Researcher: An arginine projects from a helix beside the sheet that forms much of this site on Rpo11, a subunit of archaeal DNA-directed RNA polymerase.

The target sequence is MELELVEKCGTAVRLKIRGEGHTFCNVLRKKLHEDDRVETAAYSIDHPLLEHPEMYIKVKKGKSPKRALIRAAKKLVEDYEEVQKKMEKALKDRK

The starting nanobody is QVQLQESGGGLVQPGGSLRLSCAASGTSVSNLFLGWYRQAPGKERELVASIDLFPKIYYAESVEGRFTISRDNVKNTLYLQMNSLKPEDTAMYYCRDYSYDSWGQGTQVTVSS

Co-folded model of the target and the binder:
């Protein structure tokens, strides 16, 4: 996975995401929408003008789209750490 | 979280014009990446025009110069002005939101002599 900043205007950024698909883009978009500082997040794949998936992030005035992205990524790590712990418990309880 | 409702379709002669509307609720159209898609019978749904968050506008080559996408923030509505309509523009037209993956129910456009 590679991220490239394509464009920034005001509180909005457009990012190219190489090597990912709907699975990653959808969970990231959903996690971004959980952040009250985020006005909207969207992504597009298979758009006629795009070689790679693009993600769009717009935040509230005075807020940082970069920090919102970092917070969303951190929360995704926390979610998967919880899955790991639950899997370890379930496997230990098996007869 | 976003609901979309299309209207403005109908029957029109070749060379005629229609304006499609997509009324949005739940959030402002100025905060949505929005697009118009169309699907003719037996064909895949195709992107016709879109307007993103910057806002940048895209048109499919087949409609460029004839169709115009726009937004009205007061009415919270996305428009597609369709001029110089051709029989090959006959399709069900849908609006889509890329933020929440919402689709409208569609409005039929039929171009026939």
């Amino acid at each position: 996975m590679e991220l490239e900043l394509v464009e920034k205007c005001g509180t909005a950024v457009r990012l190219k995401i190489r090597g990912e698909g709907h699975t990653f883009c959808n969970v990231l978009r959903k996690k971004l929408h959980e952040d009250d500082r985020v006005e909207t997040a969207a992504y597009s794949i298979d758009h006629p003008l795009l070689e790679h998936p693009e993600m769009y992030i717009k935040v509230k005035k005075g807020k940082s789209p970069k920090r919102a992205l970092i917070r969303a990524a951190k929360k995704l790590v926390e979610d998967y750490e919880e899955v790991q712990k639950k899997m370890e418990k379930a496997l230990k309880d098996r007869k | 979280q976003v609901q979309l409702q299309e209207s403005g379709g109908g029957l029109v002669q070749p060379g005629g014009s229609l304006r499609l509307s997509c009324a949005a609720s739940g959030t402002s159209v100025s905060n949505l990446f929005l697009g118009w898609y169309r699907q003719a019978p037996g064909k895949e749904r195709e992107l016709v025009a879109s307007i993103d968050l910057f806002p940048k506008i895209y048109y499919a080559e087949s409609v460029e110069g004839r169709f115009t996408i726009s937004r009205d923030n007061v009415k919270n509505t996305l428009y597609l002005q369709m001029n110089s309509l051709k029989p090959e523009d006959t399709a069900m037209y849908y609006c889509r939101d890329y933020s929440y993956d919402s689709w409208g129910q569609g409005t039929q456009v039929t171009v026939s002599s």

Numbering runs sequentially along each chain, without an antibody scheme. Replacements are always in the binder.

Modeller: All the structures and outcomes here are computed predictions, untested by experiment.

Researcher: The first trial is Asp52 to Tyr in CDR2, where the aspartate rests against target Tyr56. Is this a better binder than the start?

Modeller: No, it is predicted to be poorer. The tyrosine reaches target Ala42, Tyr43, Ser44 and His47, but binder Asn31, Phe33 and Leu53 lose contacts. Its bulk may displace its neighbours.

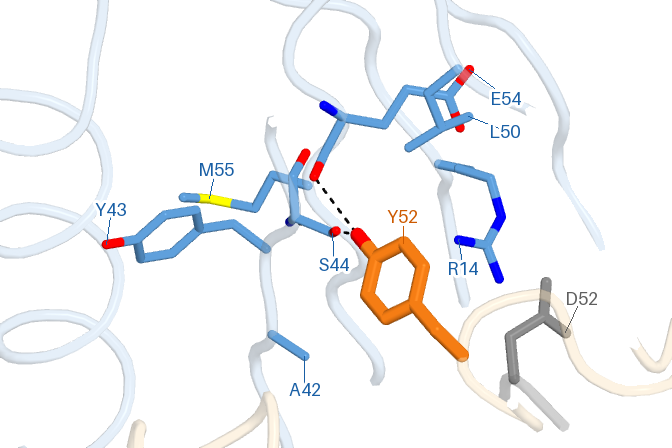
Asp52 to Tyr, with the old side chain gray, the new one orange, and target residues including Arg14, Tyr43 and Ser44 blue. Throughout, dashed lines are the polar contacts of just the one model drawn; some don't hold up in repeat predictions, and the text doesn't count them.

Researcher: In CDR1, Phe33 lies against target Ala42, Ser44 and Tyr56. Is Phe33 to Leu a help, a hindrance or neither?

Modeller: A predicted help, making this the current lead. Leucine keeps Ala42 and Tyr56, while binder Ser99 trades its hydrogen bond with target Thr40 for a backbone bond to target Arg29. The benefit may be indirect.

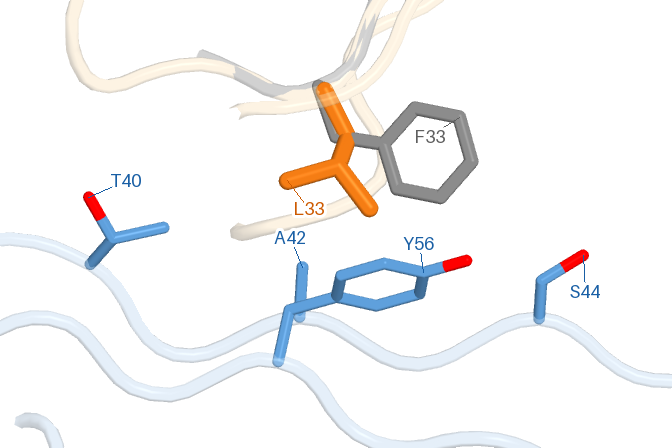
Phe33 to Leu beside target Ala42, Ser44 and Tyr56.

Researcher: Asp101 in CDR3 forms a salt bridge with target Arg29. How does Asp101 to Ser affect the bound state?

Modeller: The modelled complex is greatly destabilised. Serine hydrogen-bonds to Arg29, but a neutral hydroxyl probably cannot replace the attraction between opposite charges.

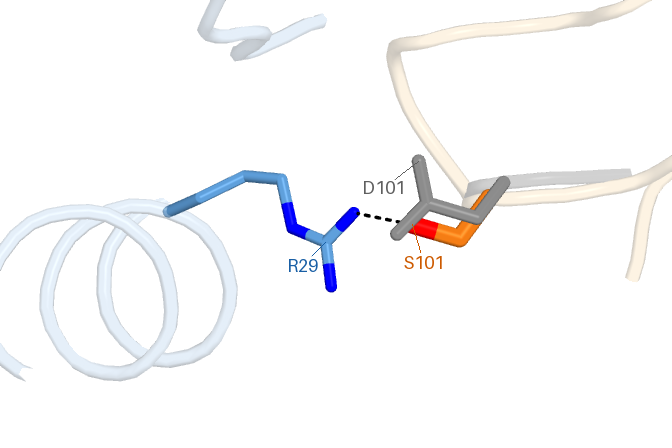
Asp101 to Ser beside target Arg29.

Researcher: Asn31 in CDR1 hydrogen-bonds to target Thr40 and Lys58, and Tyr100 in CDR3 leans on target His33. What happens with Asn31 to Leu plus Tyr100 to Ser?

Modeller: Predicted binding drops sharply. No reliable pose emerges to explain why, and neither replacement can take the blame alone.

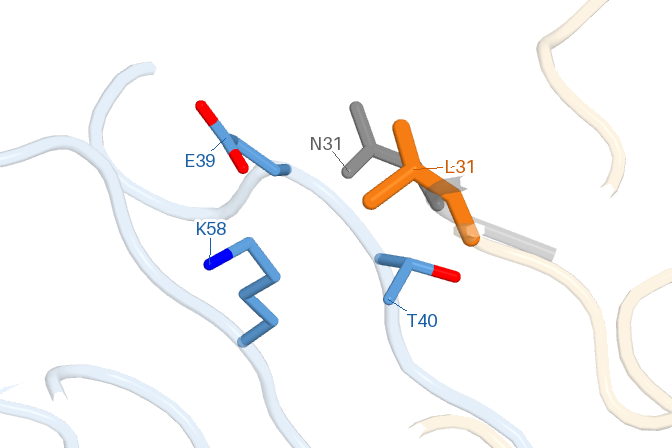
Asn31 to Leu beside target Glu39, Thr40 and Lys58.

Researcher: Consider Tyr100 to Lys alone, at that same contact with target His33. Does it raise, lower or preserve binding?

Modeller: It lowers predicted binding severely. The placement is uncertain, but a flexible, positive chain may be a poor substitute for a ring against histidine.

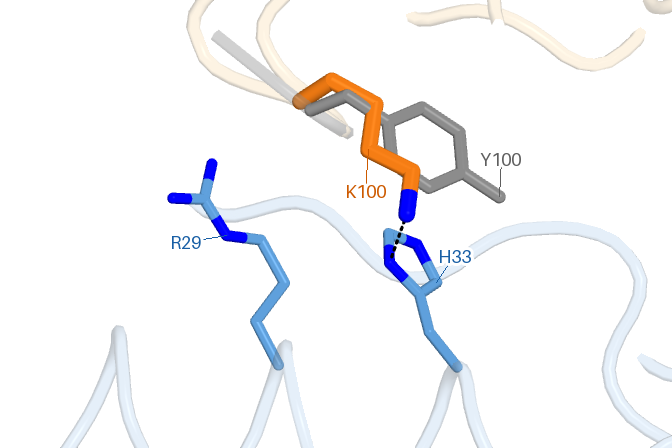
Tyr100 to Lys beside target Arg29 and His33.

Researcher: Ser99 in CDR3 hydrogen-bonds to target Arg29 and the backbone of target Ala41. Does Ser99 to Met make a better binder than the current lead?

Modeller: No, a far poorer one in the predictions. Methionine lies against target His33 and Thr40 without those hydrogen bonds, suggesting that this spot prefers polar contacts.

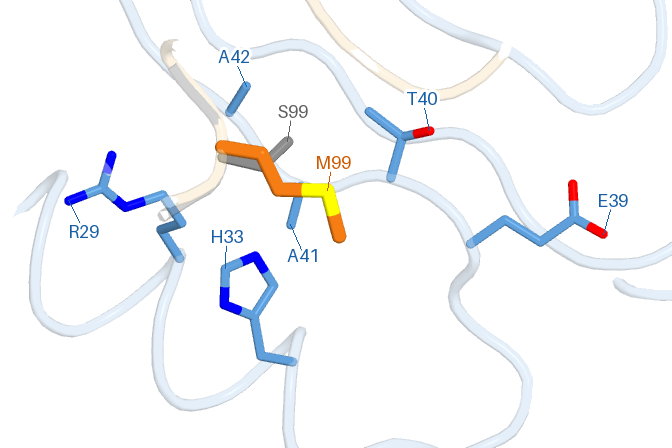
Ser99 to Met beside target Arg29, His33, Thr40 and Ala41.

Researcher: Asn31 to Ser with Ser99 to Arg changes the partners of target Thr40 and Lys58, and of Arg29 and Ala41, respectively. Help, hindrance or neither?

Modeller: A major predicted hindrance, with no dependable pose. The new arginine might repel target Arg29, though the two effects cannot be separated.

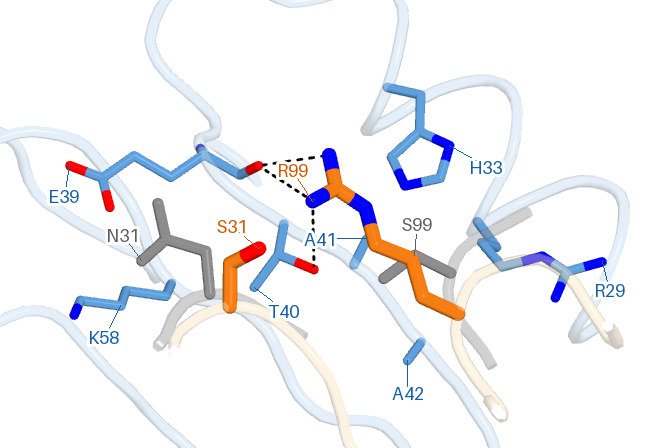
Ser99 to Arg and Asn31 to Ser beside target Arg29, Thr40 and Lys58.

Researcher: Phe54 in CDR2 nestles among target strand residues Glu7, Lys8, Cys9, Ala12, Val13, Arg14 and Tyr56. What does Phe54 to Asp do to the bound state?

Modeller: It is predicted to be strongly destabilised, and its geometry is unclear. A small, charged group probably cannot cover the surface that the ring does.

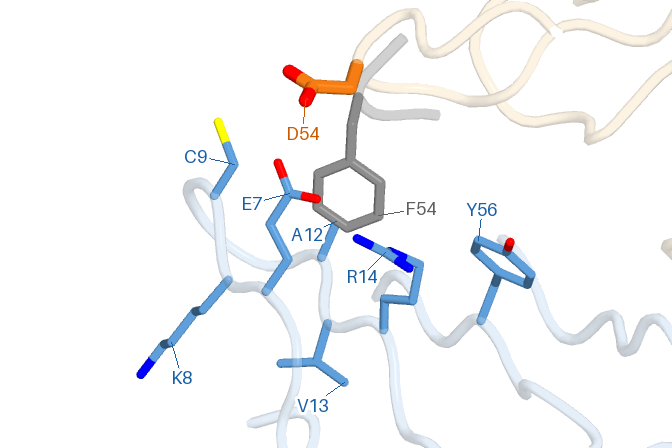
Phe54 to Asp, laid onto the earlier design's pose, among target Glu7, Cys9, Arg14 and Tyr56.

Researcher: Tyr58 in CDR2 covers the target loop at His47, Pro48 and Leu49. What happens with Tyr58 to Met?

Modeller: Predicted binding stays about level, so the current lead stands. Methionine touches only His47, but binder Asp52 gains a hydrogen bond to target Tyr56, which may compensate.

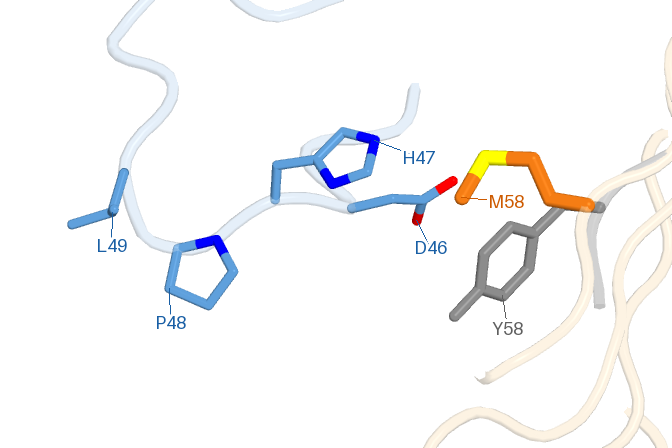
Tyr58 to Met beside target His47, Pro48 and Leu49.

Researcher: Consider Arg96 to Lys with Ser99 to Asn in CDR3. Arg96 has no lasting target contact, while Ser99 bonds to target Arg29 and Ala41. Does the pair raise, lower or preserve binding?

Modeller: It raises predicted binding, and both join the current lead. Lys96 also lacks a steady partner, and Asn99 only grazes target Arg29, His33 and Thr40 through Ala42. These contacts do not explain the gain.

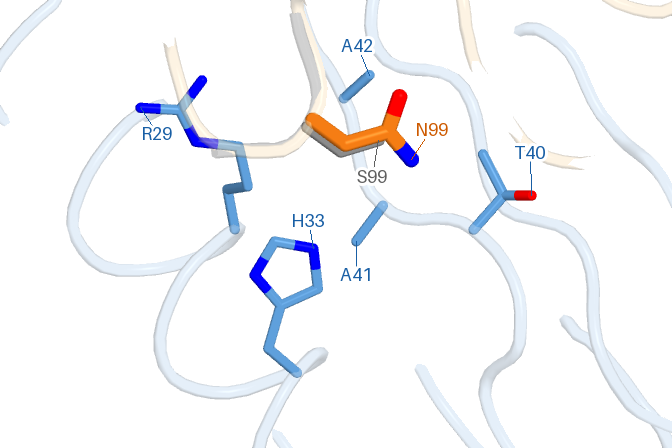
Ser99 to Asn beside target Arg29, His33, Thr40 and Ala42.

Researcher: Phe54 to Tyr adds a hydroxyl to the ring on the target strands around Cys9 and Ala12. Is that a better binder?

Modeller: No, it is predicted to be much poorer. Tyrosine keeps target Glu7, Arg14 and Tyr56 but loses Lys8, Cys9, Ala12 and Val13. The hydroxyl may stop the ring from seating fully.

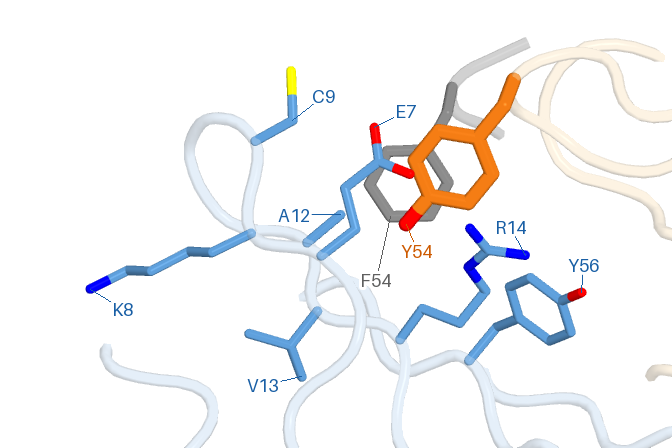
Phe54 to Tyr among target Glu7, Cys9, Ala12, Arg14 and Tyr56.

Researcher: Tyr58 covers the target's His47 loop, and the backbone of Tyr98 in CDR3 bonds to target Arg29. What is the verdict on Tyr58 to Pro plus Tyr98 to Asn?

Modeller: A large predicted hindrance. Asn98 keeps the backbone bond, and binder Tyr37 and Lys96 engage target Asp46, but Pro58 loses hold of the loop. Proline may distort the binder's backbone, although either replacement could be responsible.

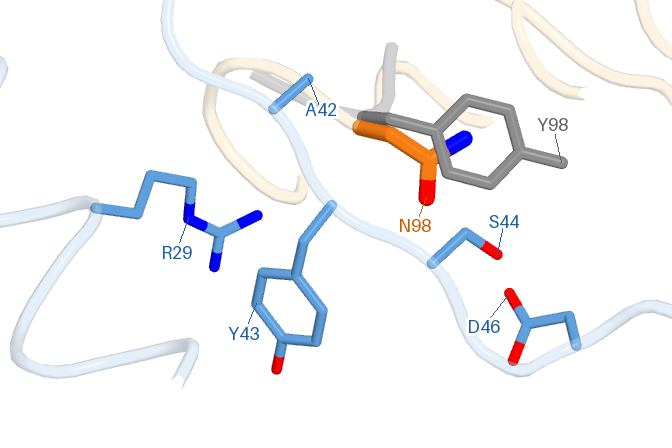
Tyr98 to Asn beside target Arg29, Tyr43, Ser44 and Asp46.

Researcher: Tyr98 to Trp with Asp101 to Gln changes two partners of target Arg29. How does the bound state respond?

Modeller: It is destabilised in the model. Trp98 meets target Ser44, and Gln101 bonds to the backbone of target Tyr43. Neither holds Arg29, which plausibly accounts for the loss.

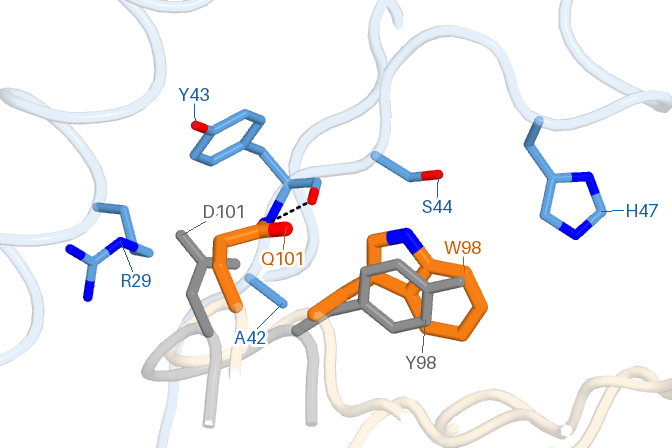
Tyr98 to Trp and Asp101 to Gln beside target Arg29, Tyr43 and Ser44.

Researcher: Asn31 now touches target Glu39 and bonds to Thr40 and Lys58. What happens with Asn31 to Phe?

Modeller: Binding is expected to fall. The backbone bond to Thr40 survives and the ring rests on Thr40 and Lys58, but that apparently cannot repay the lost hydrogen bond to the lysine.

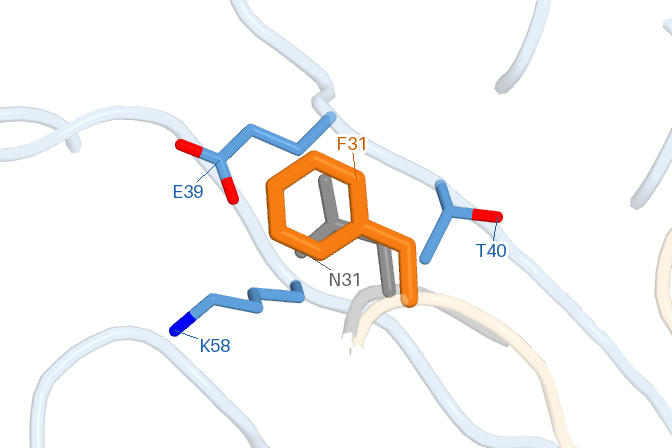
Asn31 to Phe beside target Glu39, Thr40 and Lys58.

Researcher: Consider Leu33 to Phe, restoring the original residue where leucine touches target Ala42 and Tyr56. Does it raise, lower or preserve binding?

Modeller: It raises predicted binding and enters the current lead. The ring regains target Ser44, while binder Asn31 and Asn99 gain hydrogen bonds to target Glu39 and Thr40, respectively. The preference here seems to depend on CDR3, which now carries Lys96 and Asn99.

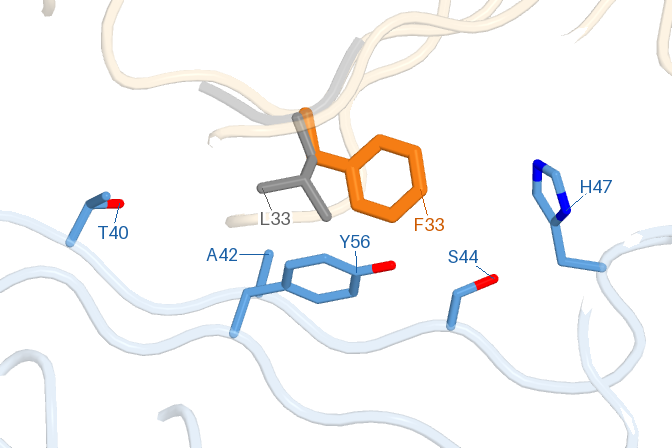
Leu33 to Phe beside target Ala42, Ser44 and Tyr56.

Researcher: Asp101 to Gly replaces the salt-bridge partner of target Arg29. Is this a better binder?

Modeller: No, a poorer one by prediction. Glycine only brushes Arg29, again suggesting that the negative charge matters.

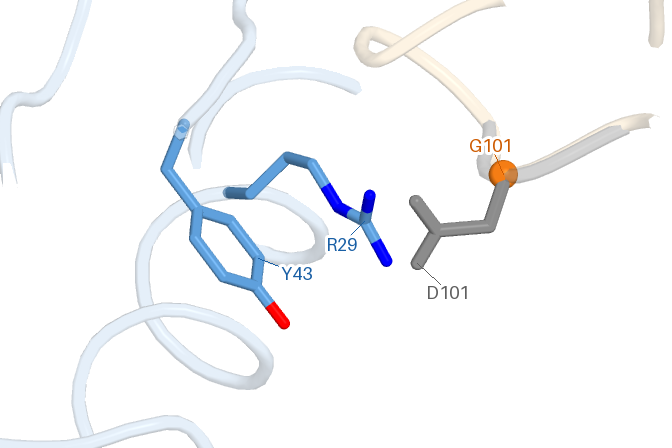
Asp101 to Gly beside target Arg29 and Tyr43.

Researcher: Asn99 now bonds to target Arg29 and Thr40 and sits against Ala42. Is Asn99 to Ser a help, a hindrance or neither?

Modeller: A large predicted hindrance. Serine keeps both bonds but loses Ala42, so asparagine may fill the space better, though that is a small difference for such a drop. With Lys96 unchanged, this isolates the value of Asn99.

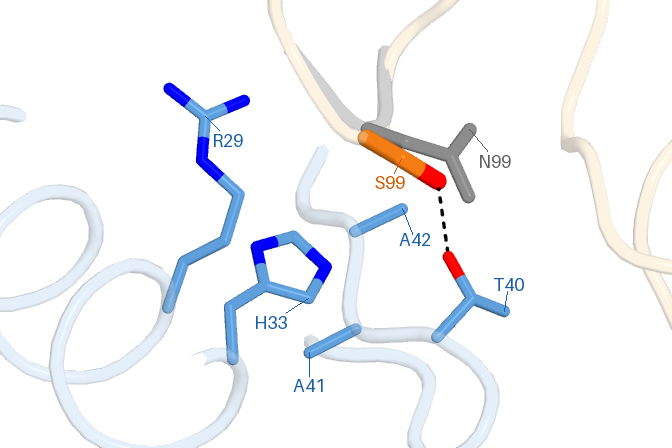
Asn99 to Ser beside target Arg29, Thr40 and Ala42.

Researcher: Tyr98 now bonds through its backbone to target Arg29 and Tyr43, and lies on target Ser44. What happens with Tyr98 to Arg?

Modeller: Computed binding falls steeply, leaving no trustworthy pose. Losing the ring and adding positive charge near Arg29 may both contribute.

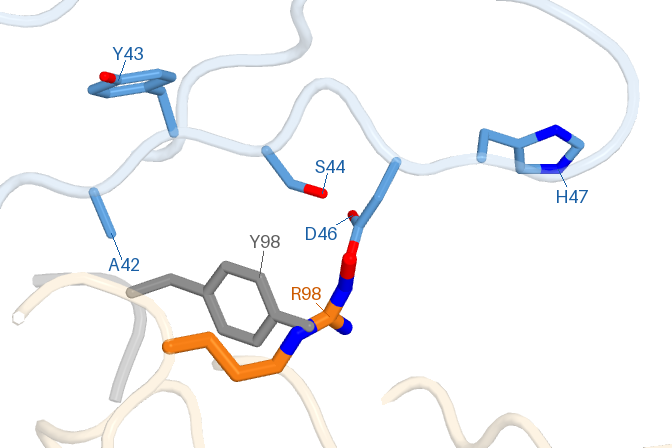
Tyr98 to Arg beside target Tyr43, Ser44 and Asp46.

Researcher: Which design is best overall?

Modeller: The one carrying Arg96 to Lys and Ser99 to Asn, with Phe33 restored. It is predicted to bind far better than the start, and its interface is modelled with confidence.

Its sequence is QVQLQESGGGLVQPGGSLRLSCAASGTSVSNLFLGWYRQAPGKERELVASIDLFPKIYYAESVEGRFTISRDNVKNTLYLQMNSLKPEDTAMYYCKDYNYDSWGQGTQVTVSS

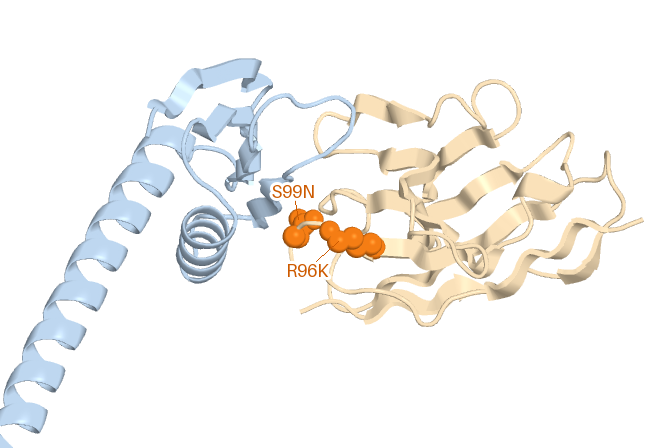
The final complex, with the target pale blue, the binder pale orange and side chains that differ from the start as orange spheres.

Researcher: What does this target want from a binder?

Modeller: The predictions favor an unsubstituted ring at binder Phe54, seated on the target strands, and a negative charge at binder Asp101, facing target Arg29. They favor asparagine at binder positions 31 and 99, hydrogen-bonding around target Glu39, Thr40 and Lys58, and tyrosine at binder positions 98 and 100, against target Ser44 and His33. Binder position 33 suits a hydrophobic residue, with phenylalanine preferred alongside Lys96 and Asn99, while position 58 accepts tyrosine or methionine.

On the binder, they argue against a hydroxyl or negative charge at 54, removing the charge at 101, bulky rings at 31 or 52, methionine at 99, and positive side chains from 98 to 100, near the target's arginine.